# A minibinder for an archaeal ArsR-type helix-turn-helix protein

The surface this binder covers is mostly helical, bordered by strands and loops, and mixes arginines and lysines with nonpolar side chains. It belongs to an HTH ArsR-type domain-containing protein from Archaea.

Target sequence: MSEVKSLEDLARAMDALGHPIRLRIIALLKLNGPLYLADIAKRLGISRALAKVHLNKLQRAGLVISRVELIPGEARALRYYQLVDFKLIVDPDYIVKLIGGGDEQRAK

The binder has 87 residues and meets the target with helix 1, helix 3 and the loop leading into helix 3.

Starting binder sequence: SISFEEFRRRKEEEMLGLLLPEMSEENAADFRRGFAEAMRAGGKIKGKLFEADEDDPFVFSQEEVNQLAREFEAMTREEYNRRFLNQ

Co-folded model of the target and the binder:
Amino acid sequence: MSEVKSLEDLARAMDALGHPIRLRIIALLKLNGPLYLADIAKRLGISRALAKVHLNKLQRAGLVISRVELIPGEARALRYYQLVDFKLIVDPDYIVKLIGGGDEQRAK
Amino acid sequence: SISFEEFRRRKEEEMLGLLLPEMSEENAADFRRGFAEAMRAGGKIKGKLFEADEDDPFVFSQEEVNQLAREFEAMTREEYNRRFLNQ
Repeated sequence: MSEVKSLEDLARAMDALGHPIRLRIIALLKLNGPLYLADIAKRLGISRALAKVHLNKLQRAGLVISRVELIPGEARALRYYQLVDFKLIVDPDYIVKLIGGGDEQRAK
Repeated sequence: SISFEEFRRRKEEEMLGLLLPEMSEENAADFRRGFAEAMRAGGKIKGKLFEADEDDPFVFSQEEVNQLAREFEAMTREEYNRRFLNQ
């Protein structure tokens, strides 16, 4: 589970969610479970490279993870992506709370 | 405000910053070179710049690089028009 603990975490999550392609990726992963990069790209009708750009943005925000699976009998590995379950509710009071919490988490 | 060419350059560096760090130094150099050539050729480079492996998330075929260049140009143009030229 991804947990937002600072303004920076919130901003990264909002940036990751702020694109229709990335919302479609989230929906695909929720409905189908884990998918390989090629499967995601095919379902979206975009290149694997563009899909990976979007997945990396989701991954940096903690909304998606990737795992490598070794294929028995082959000298290759496949990377698949899965959704990190999350729930995000944002209002001005929540933002104020994050500012206070973020300051308390700084190391001396 | 900014020109389309400067806007495209900034968006290109942002996109490459999301792709290249996961590649080896050699693959990243090849990808950057192949992408730059594809952008100049309008996404229609023929010949062999990369060895293809559709299932490897770190290696892209020349056709995949061409497709990315076309997708990038179209999306970047649309975004620029919407943000800086549109109603």

All structures and binding effects here are computed, and however reasonable they look, none has been measured. Each mutant is made from the running best, initially the starting binder, and compared with it.

## The binder's helices

Q: What does Glu71 to Ile, in binder helix 3, do?

A: It is predicted to weaken binding. Glu71 hydrogen-bonds to both the side chain and backbone of target Ser47 and rests against target Leu50. Isoleucine's side chain cannot make those bonds, a likely reason for the loss, though the mutant cannot be placed reliably on the target.

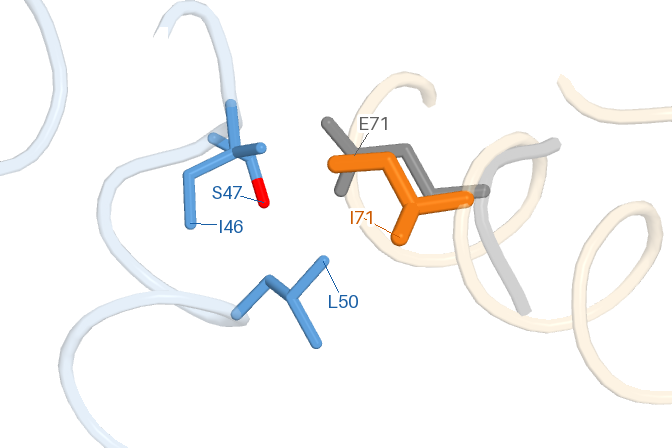
Glu71 to Ile overlaid on the earlier pose near target Ile46, Ser47 and Leu50, with the old side chain gray, the new one orange and target residues blue. Each close-up shows one of several predicted models, with close polar atoms joined by dashes; the text follows the consensus of the predictions, so the two can differ.

Q: How does Leu18 to Asp, in binder helix 1, fare?

A: Predicted binding weakens. Leu18 lies against target Val53 and Arg60, and its backbone hydrogen-bonds to target Asn56. The mutant's position is uncertain, but a short, charged side chain probably cannot replace leucine's nonpolar cover, even with an arginine nearby.

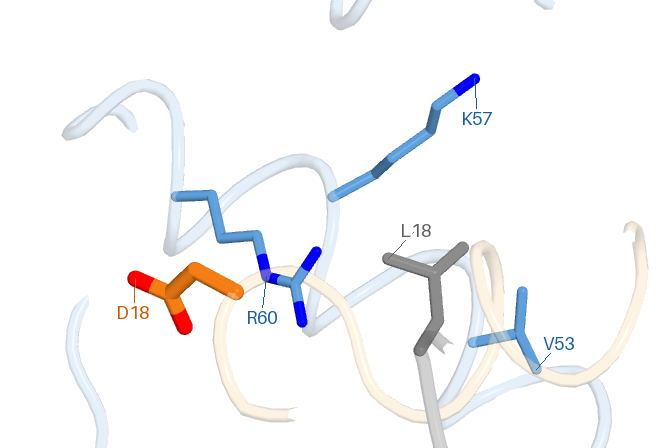
Leu18 to Asp overlaid near target Val53, Lys57 and Arg60.

Q: What follows from Leu68 to Phe, in binder helix 3?

A: This substitution is predicted to strengthen binding, and the mutant becomes the running best. Leu68 touches target Ala49 and Leu50; phenylalanine keeps both and also reaches target Val53. Binder Phe31, in helix 2, now meets Ala49 too. The larger ring appears to cover this nonpolar patch more fully.

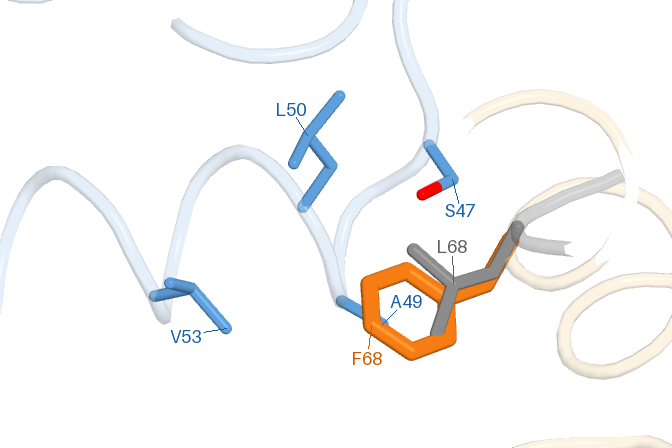
Leu68 to Phe with target Ser47, Ala49, Leu50 and Val53.

## The binder's loop

Q: What is the effect of Phe58 to Glu, in the binder's loop?

A: Binding is predicted to strengthen, so Glu58 is carried forward alongside Phe68. Phe58 only grazes target Lys52 and Arg79, whereas glutamate forms salt bridges with both. Pairing these charges seems to outweigh the loss of a backbone hydrogen bond from binder Asp56 to target Arg48.

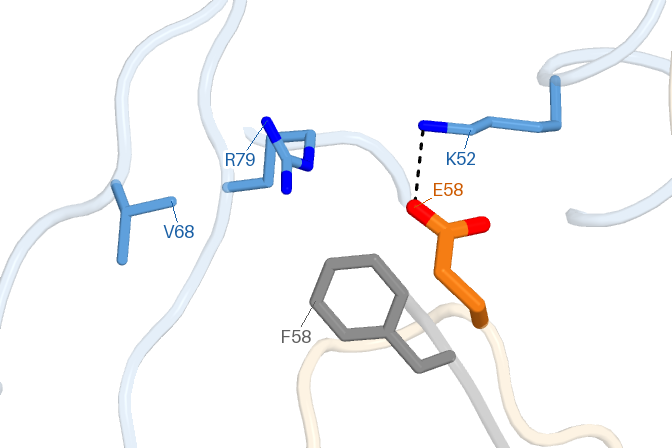
Phe58 to Glu with target Lys52, Val68 and Arg79.

Q: And Ile45 to Gly, at another binder loop position?

A: Predicted binding stays about the same, and the running best keeps Ile45. Neither residue makes lasting contact with the target. Elsewhere, binder Asp53 and Asp56 gain backbone hydrogen bonds to target Arg48, and Asp53 pairs with target Arg76, while binder Glu58 loses its salt bridge to target Arg79. These shifts may offset one another.

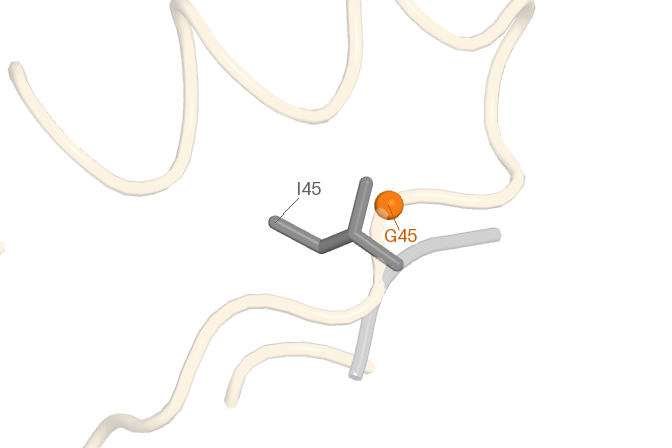
Ile45 to Gly, with no target residue near enough to draw.

## Around the target's central helix

Q: What happens with Glu64 to Trp, in binder helix 3?

A: It is predicted to weaken binding greatly. Glu64 forms a salt bridge with target Arg48. Tryptophan removes the negative charge and adds considerable bulk, either of which could explain why no dependable bound arrangement emerges.

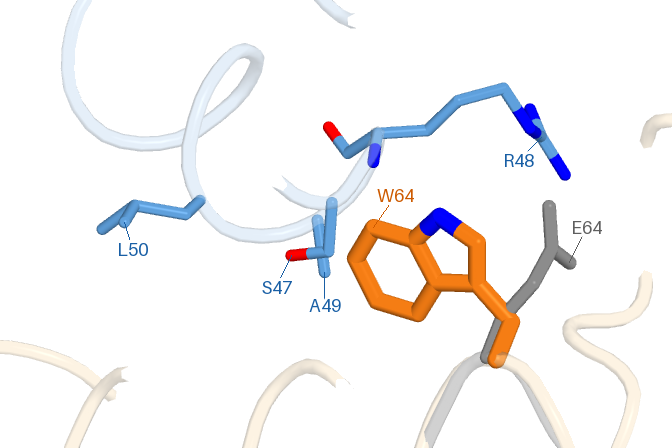
Glu64 to Trp overlaid near target Ser47, Arg48, Ala49 and Leu50.

Q: How does the binder respond to Phe68 to Gln, in helix 3?

A: Predicted binding weakens sharply. In the running best, the ring sits on target Ala49 and Leu50. Glutamine's contacts cannot be established, but its polar amide is presumably a poor partner for side chains that offer no hydrogen bonds.

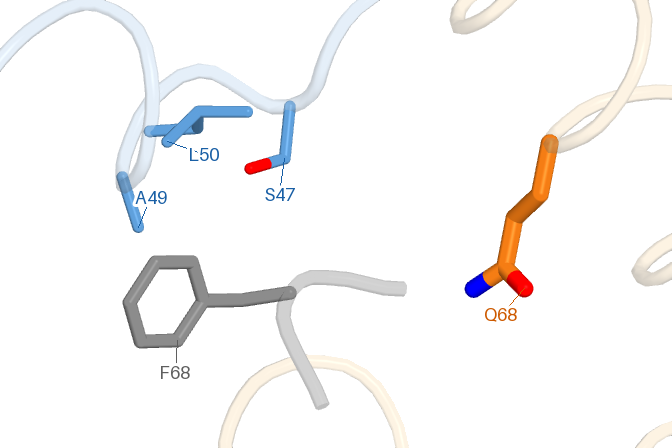
Phe68 to Gln overlaid near target Ser47, Ala49 and Leu50.

Q: What about Leu18 to Asn, in binder helix 1?

A: Much weaker binding is predicted. Leu18 here touches target Val53, Lys57 and Arg60, with its backbone bonded to target Asn56, while the mutant has no clear placement. Neutral asparagine and charged aspartate both lose ground, which suggests that the missing nonpolar surface is the common problem.

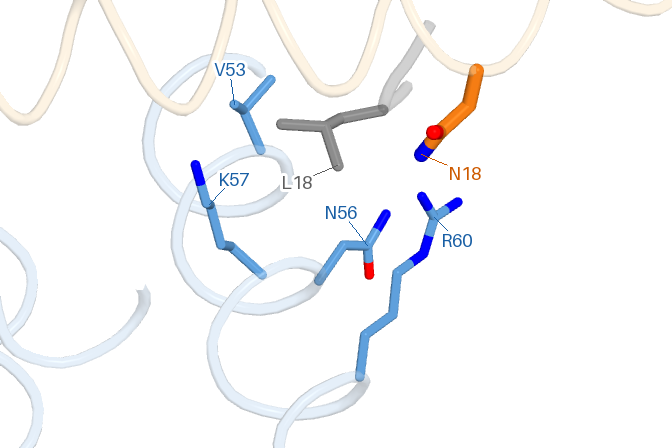
Leu18 to Asn overlaid near target Val53, Asn56, Lys57 and Arg60.

Q: What comes of combining Asp56 to Arg, in the binder's loop, with Glu64 to Gln, in helix 3?

A: The pair is predicted to weaken binding substantially. Asp56 has a salt bridge with target Arg79, but arginine merely brushes target Arg48, Ala75, Arg76 and Ala77. Gln64 still touches Arg48, with a hydrogen bond in place of the salt bridge. Losing acids beside a basic surface plausibly hurts, although the cost cannot be assigned to either substitution alone.

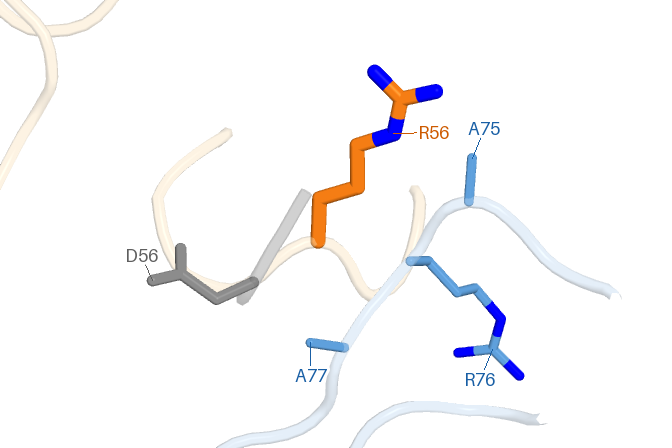
Asp56 to Arg near target Ala75, Arg76 and Ala77, with the old binder laid onto the new pose.

Q: How does Met75 to Arg, in binder helix 3, compare?

A: Binding is predicted to weaken markedly. Met75 leans on target Leu50, and where the arginine would lie is unresolved. It probably spoils a nonpolar contact while bringing positive charge toward an already basic surface.

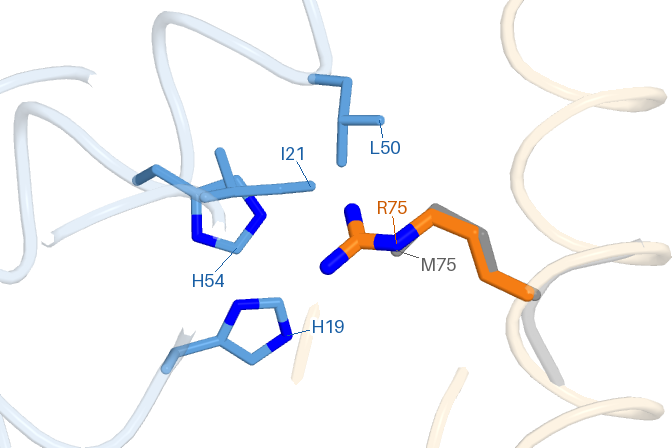
Met75 to Arg overlaid near target His19, Ile21, Leu50 and His54.

## Beside the target's strands

Q: What do Ile45 to Gly and Pro57 to Glu, both at binder loop positions, do together?

A: They are predicted to strengthen binding, and both enter the running best. Pro57 offers a backbone hydrogen bond to target Arg48. Glu57 instead forms a salt bridge with target Lys52, hydrogen-bonds to target Tyr81, and lies against target Leu37, Arg79 and Tyr81. Binder position 45 still has no lasting contact.

Binder Asp53 and Asp56 gain backbone bonds to Arg48, while binder Leu19 leaves target Val53 and binder Glu58 loses its bridge to Arg79. Because Ile45 to Gly alone changes little on the same background, Glu57 is the likelier source of the gain, though the two may cooperate.

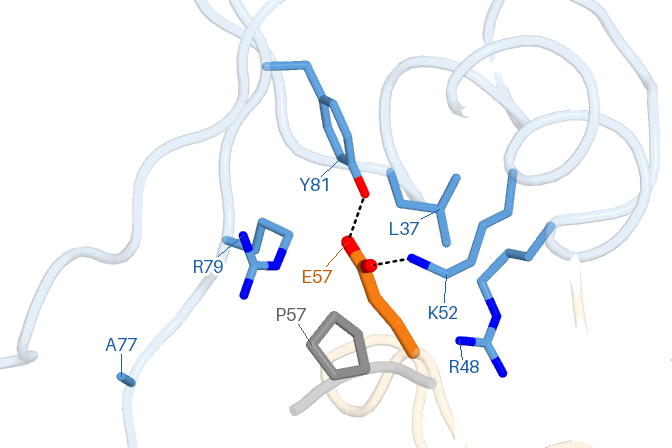
Pro57 to Glu with target Leu37, Lys52, Arg79 and Tyr81.

## The nonpolar patch and its polar surroundings

Q: What results from Glu64 to Lys with Glu71 to Asn, both in binder helix 3?

A: Predicted binding becomes far weaker. Glu64 pairs with target Arg48, while Glu71 hydrogen-bonds to target Ser47 and touches target Ile46 and Leu50. Lysine may repel Arg48, and asparagine may be too short to keep the Ser47 bonds. The modelled complex is unreliable, and the two effects cannot be separated.

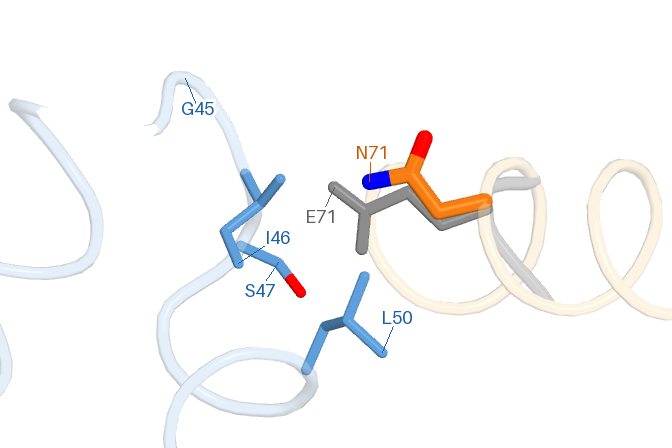
Glu71 to Asn overlaid near target Gly45, Ile46, Ser47 and Leu50.

Q: Where does Phe68 to Asp, in binder helix 3, lead?

A: It is predicted to weaken binding severely. Phe68 covers target Ala49, Leu50 and Val53, and the mutant settles into no convincing position. Burying a charge on this patch is likely to be costly. With leucine and glutamine also ranking below phenylalanine, the site seems to prefer a large nonpolar side chain.

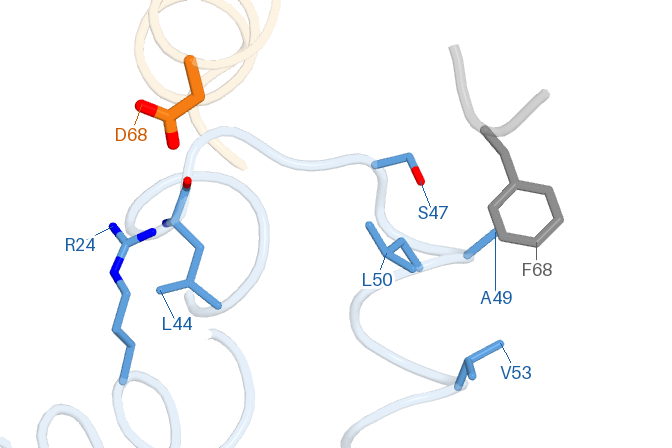
Phe68 to Asp overlaid near target Ala49, Leu50 and Val53.

Q: What does Glu22 to Arg, in binder helix 1, change?

A: The prediction is for much weaker binding. Glu22 only skims target Lys52 and Asn56 in the running best, and the mutant's contacts are unknown, so direct contacts hardly explain so large an effect. Charge may matter: Glu22 pairs with Lys52 in the starting binder, and arginine could repel that lysine.

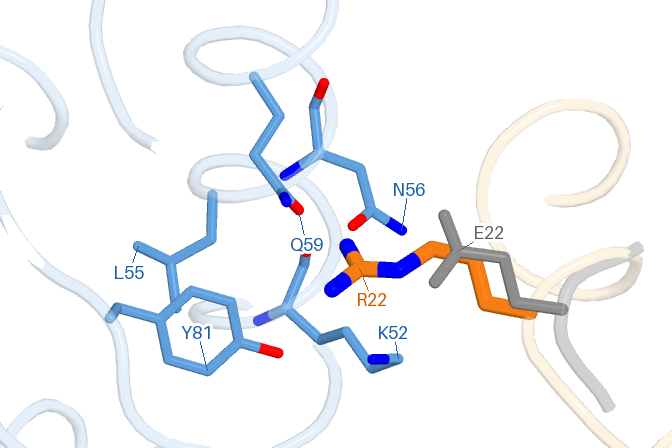
Glu22 to Arg overlaid near target Lys52, Asn56 and Tyr81.

Q: How does Glu71 to Lys, in binder helix 3, turn out?

A: This substitution is predicted to weaken binding considerably. Glu71 accepts hydrogen bonds from target Ser47, just ahead of a target helix, where exposed backbone amides generally suit an acid. Lysine's charged amine cannot accept such bonds, which may be why the mutant lacks a well-defined fit.

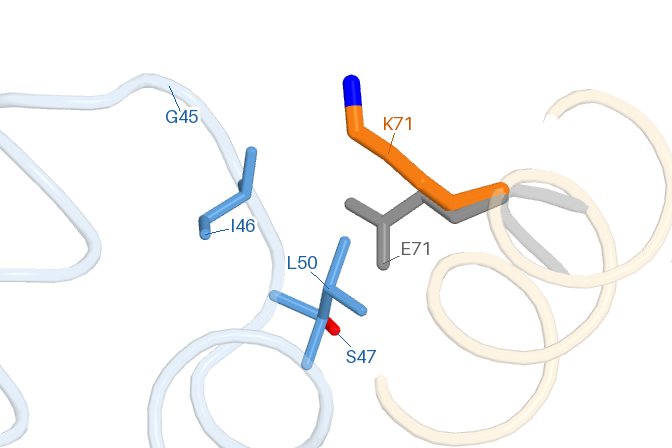
Glu71 to Lys overlaid near target Gly45, Ile46, Ser47 and Leu50.

Q: What is the outcome of Glu54 to Asp, in the binder's loop?

A: Predicted binding weakens a great deal. Glu54 reaches target Ala38, but aspartate, with the same charge and one carbon fewer, holds no steady contact. Binder Leu19 regains target Val53. Shorter reach or altered loop shape may contribute, though these small contact changes leave the size of the loss unexplained.

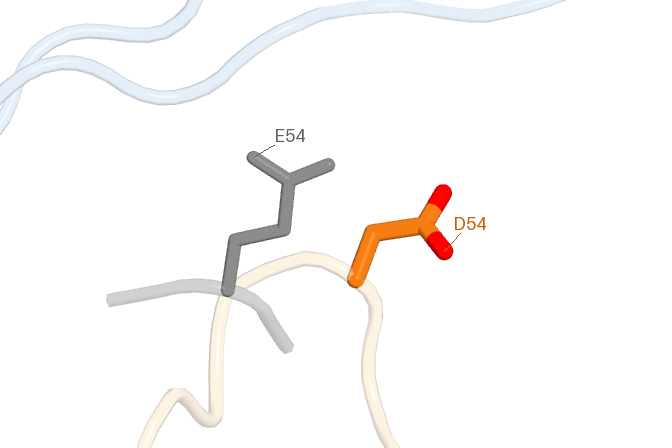
Glu54 to Asp, with the old binder laid onto the new pose and no target residue close enough to show.

Q: What does Gln67 to Arg, in binder helix 3, bring?

A: Binding is predicted to weaken steeply. Gln67 rests against target Ser47, and the mutant cannot be positioned with confidence. A longer, positive side chain might crowd this spot or disturb the nearby binder acids Glu64 and Glu71.

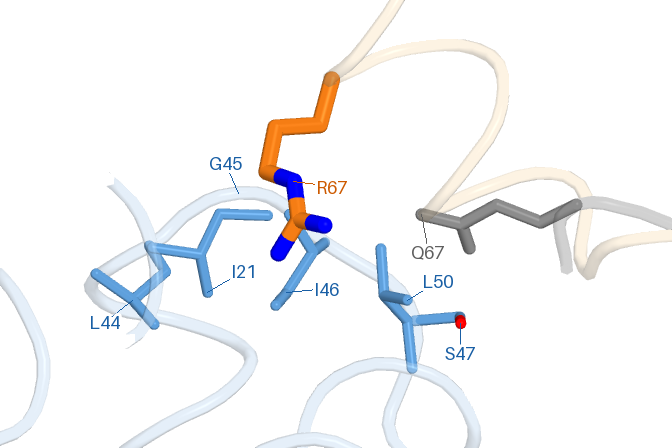
Gln67 to Arg overlaid near target Ile46, Ser47 and Leu50.

## The whole interface

The best design overall carries Ile45 to Gly, Pro57 to Glu, Phe58 to Glu and Leu68 to Phe. It is predicted to bind far more strongly than the starting binder, and its interface is modelled with confidence.

Final binder sequence: SISFEEFRRRKEEEMLGLLLPEMSEENAADFRRGFAEAMRAGGKGKGKLFEADEDDEEVFSQEEVNQFAREFEAMTREEYNRRFLNQ

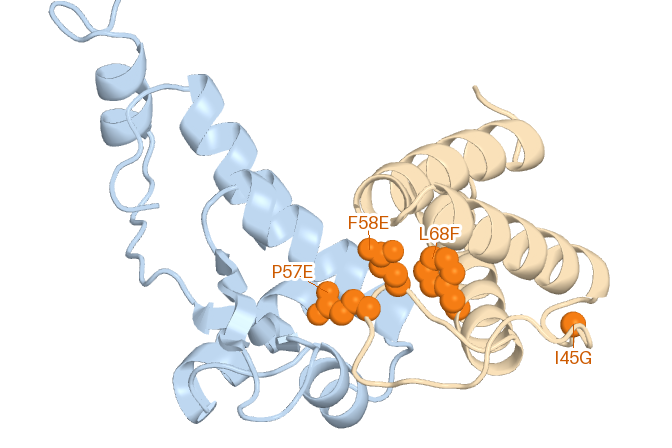
The final complex, with the target pale blue, the binder pale orange and the side chains that differ from the start as orange spheres.

The predictions favor a binder that covers target Ala49, Leu50 and Val53 with nonpolar side chains. Phenylalanine is the best residue tried at binder position 68, flanked by Leu18 and Met75. Every polar or charged replacement tried at these positions weakens predicted binding.

Around that patch, the predictions favor acids: binder Glu64 for target Arg48, binder Glu71 for target Ser47, and binder Glu57 for target Lys52 and Tyr81. Glutamate is also preferred to aspartate at binder position 54 and to phenylalanine at 58, although the Glu58 salt bridges do not persist in the final model. Binder position 45 appears to tolerate either isoleucine or glycine.

The changes to avoid are polar groups on the nonpolar patch, loss of Glu64 or Glu71, and added positive charge at the interface. Every mutant that introduces an arginine or lysine, alone or with a second substitution, is predicted to bind much more weakly.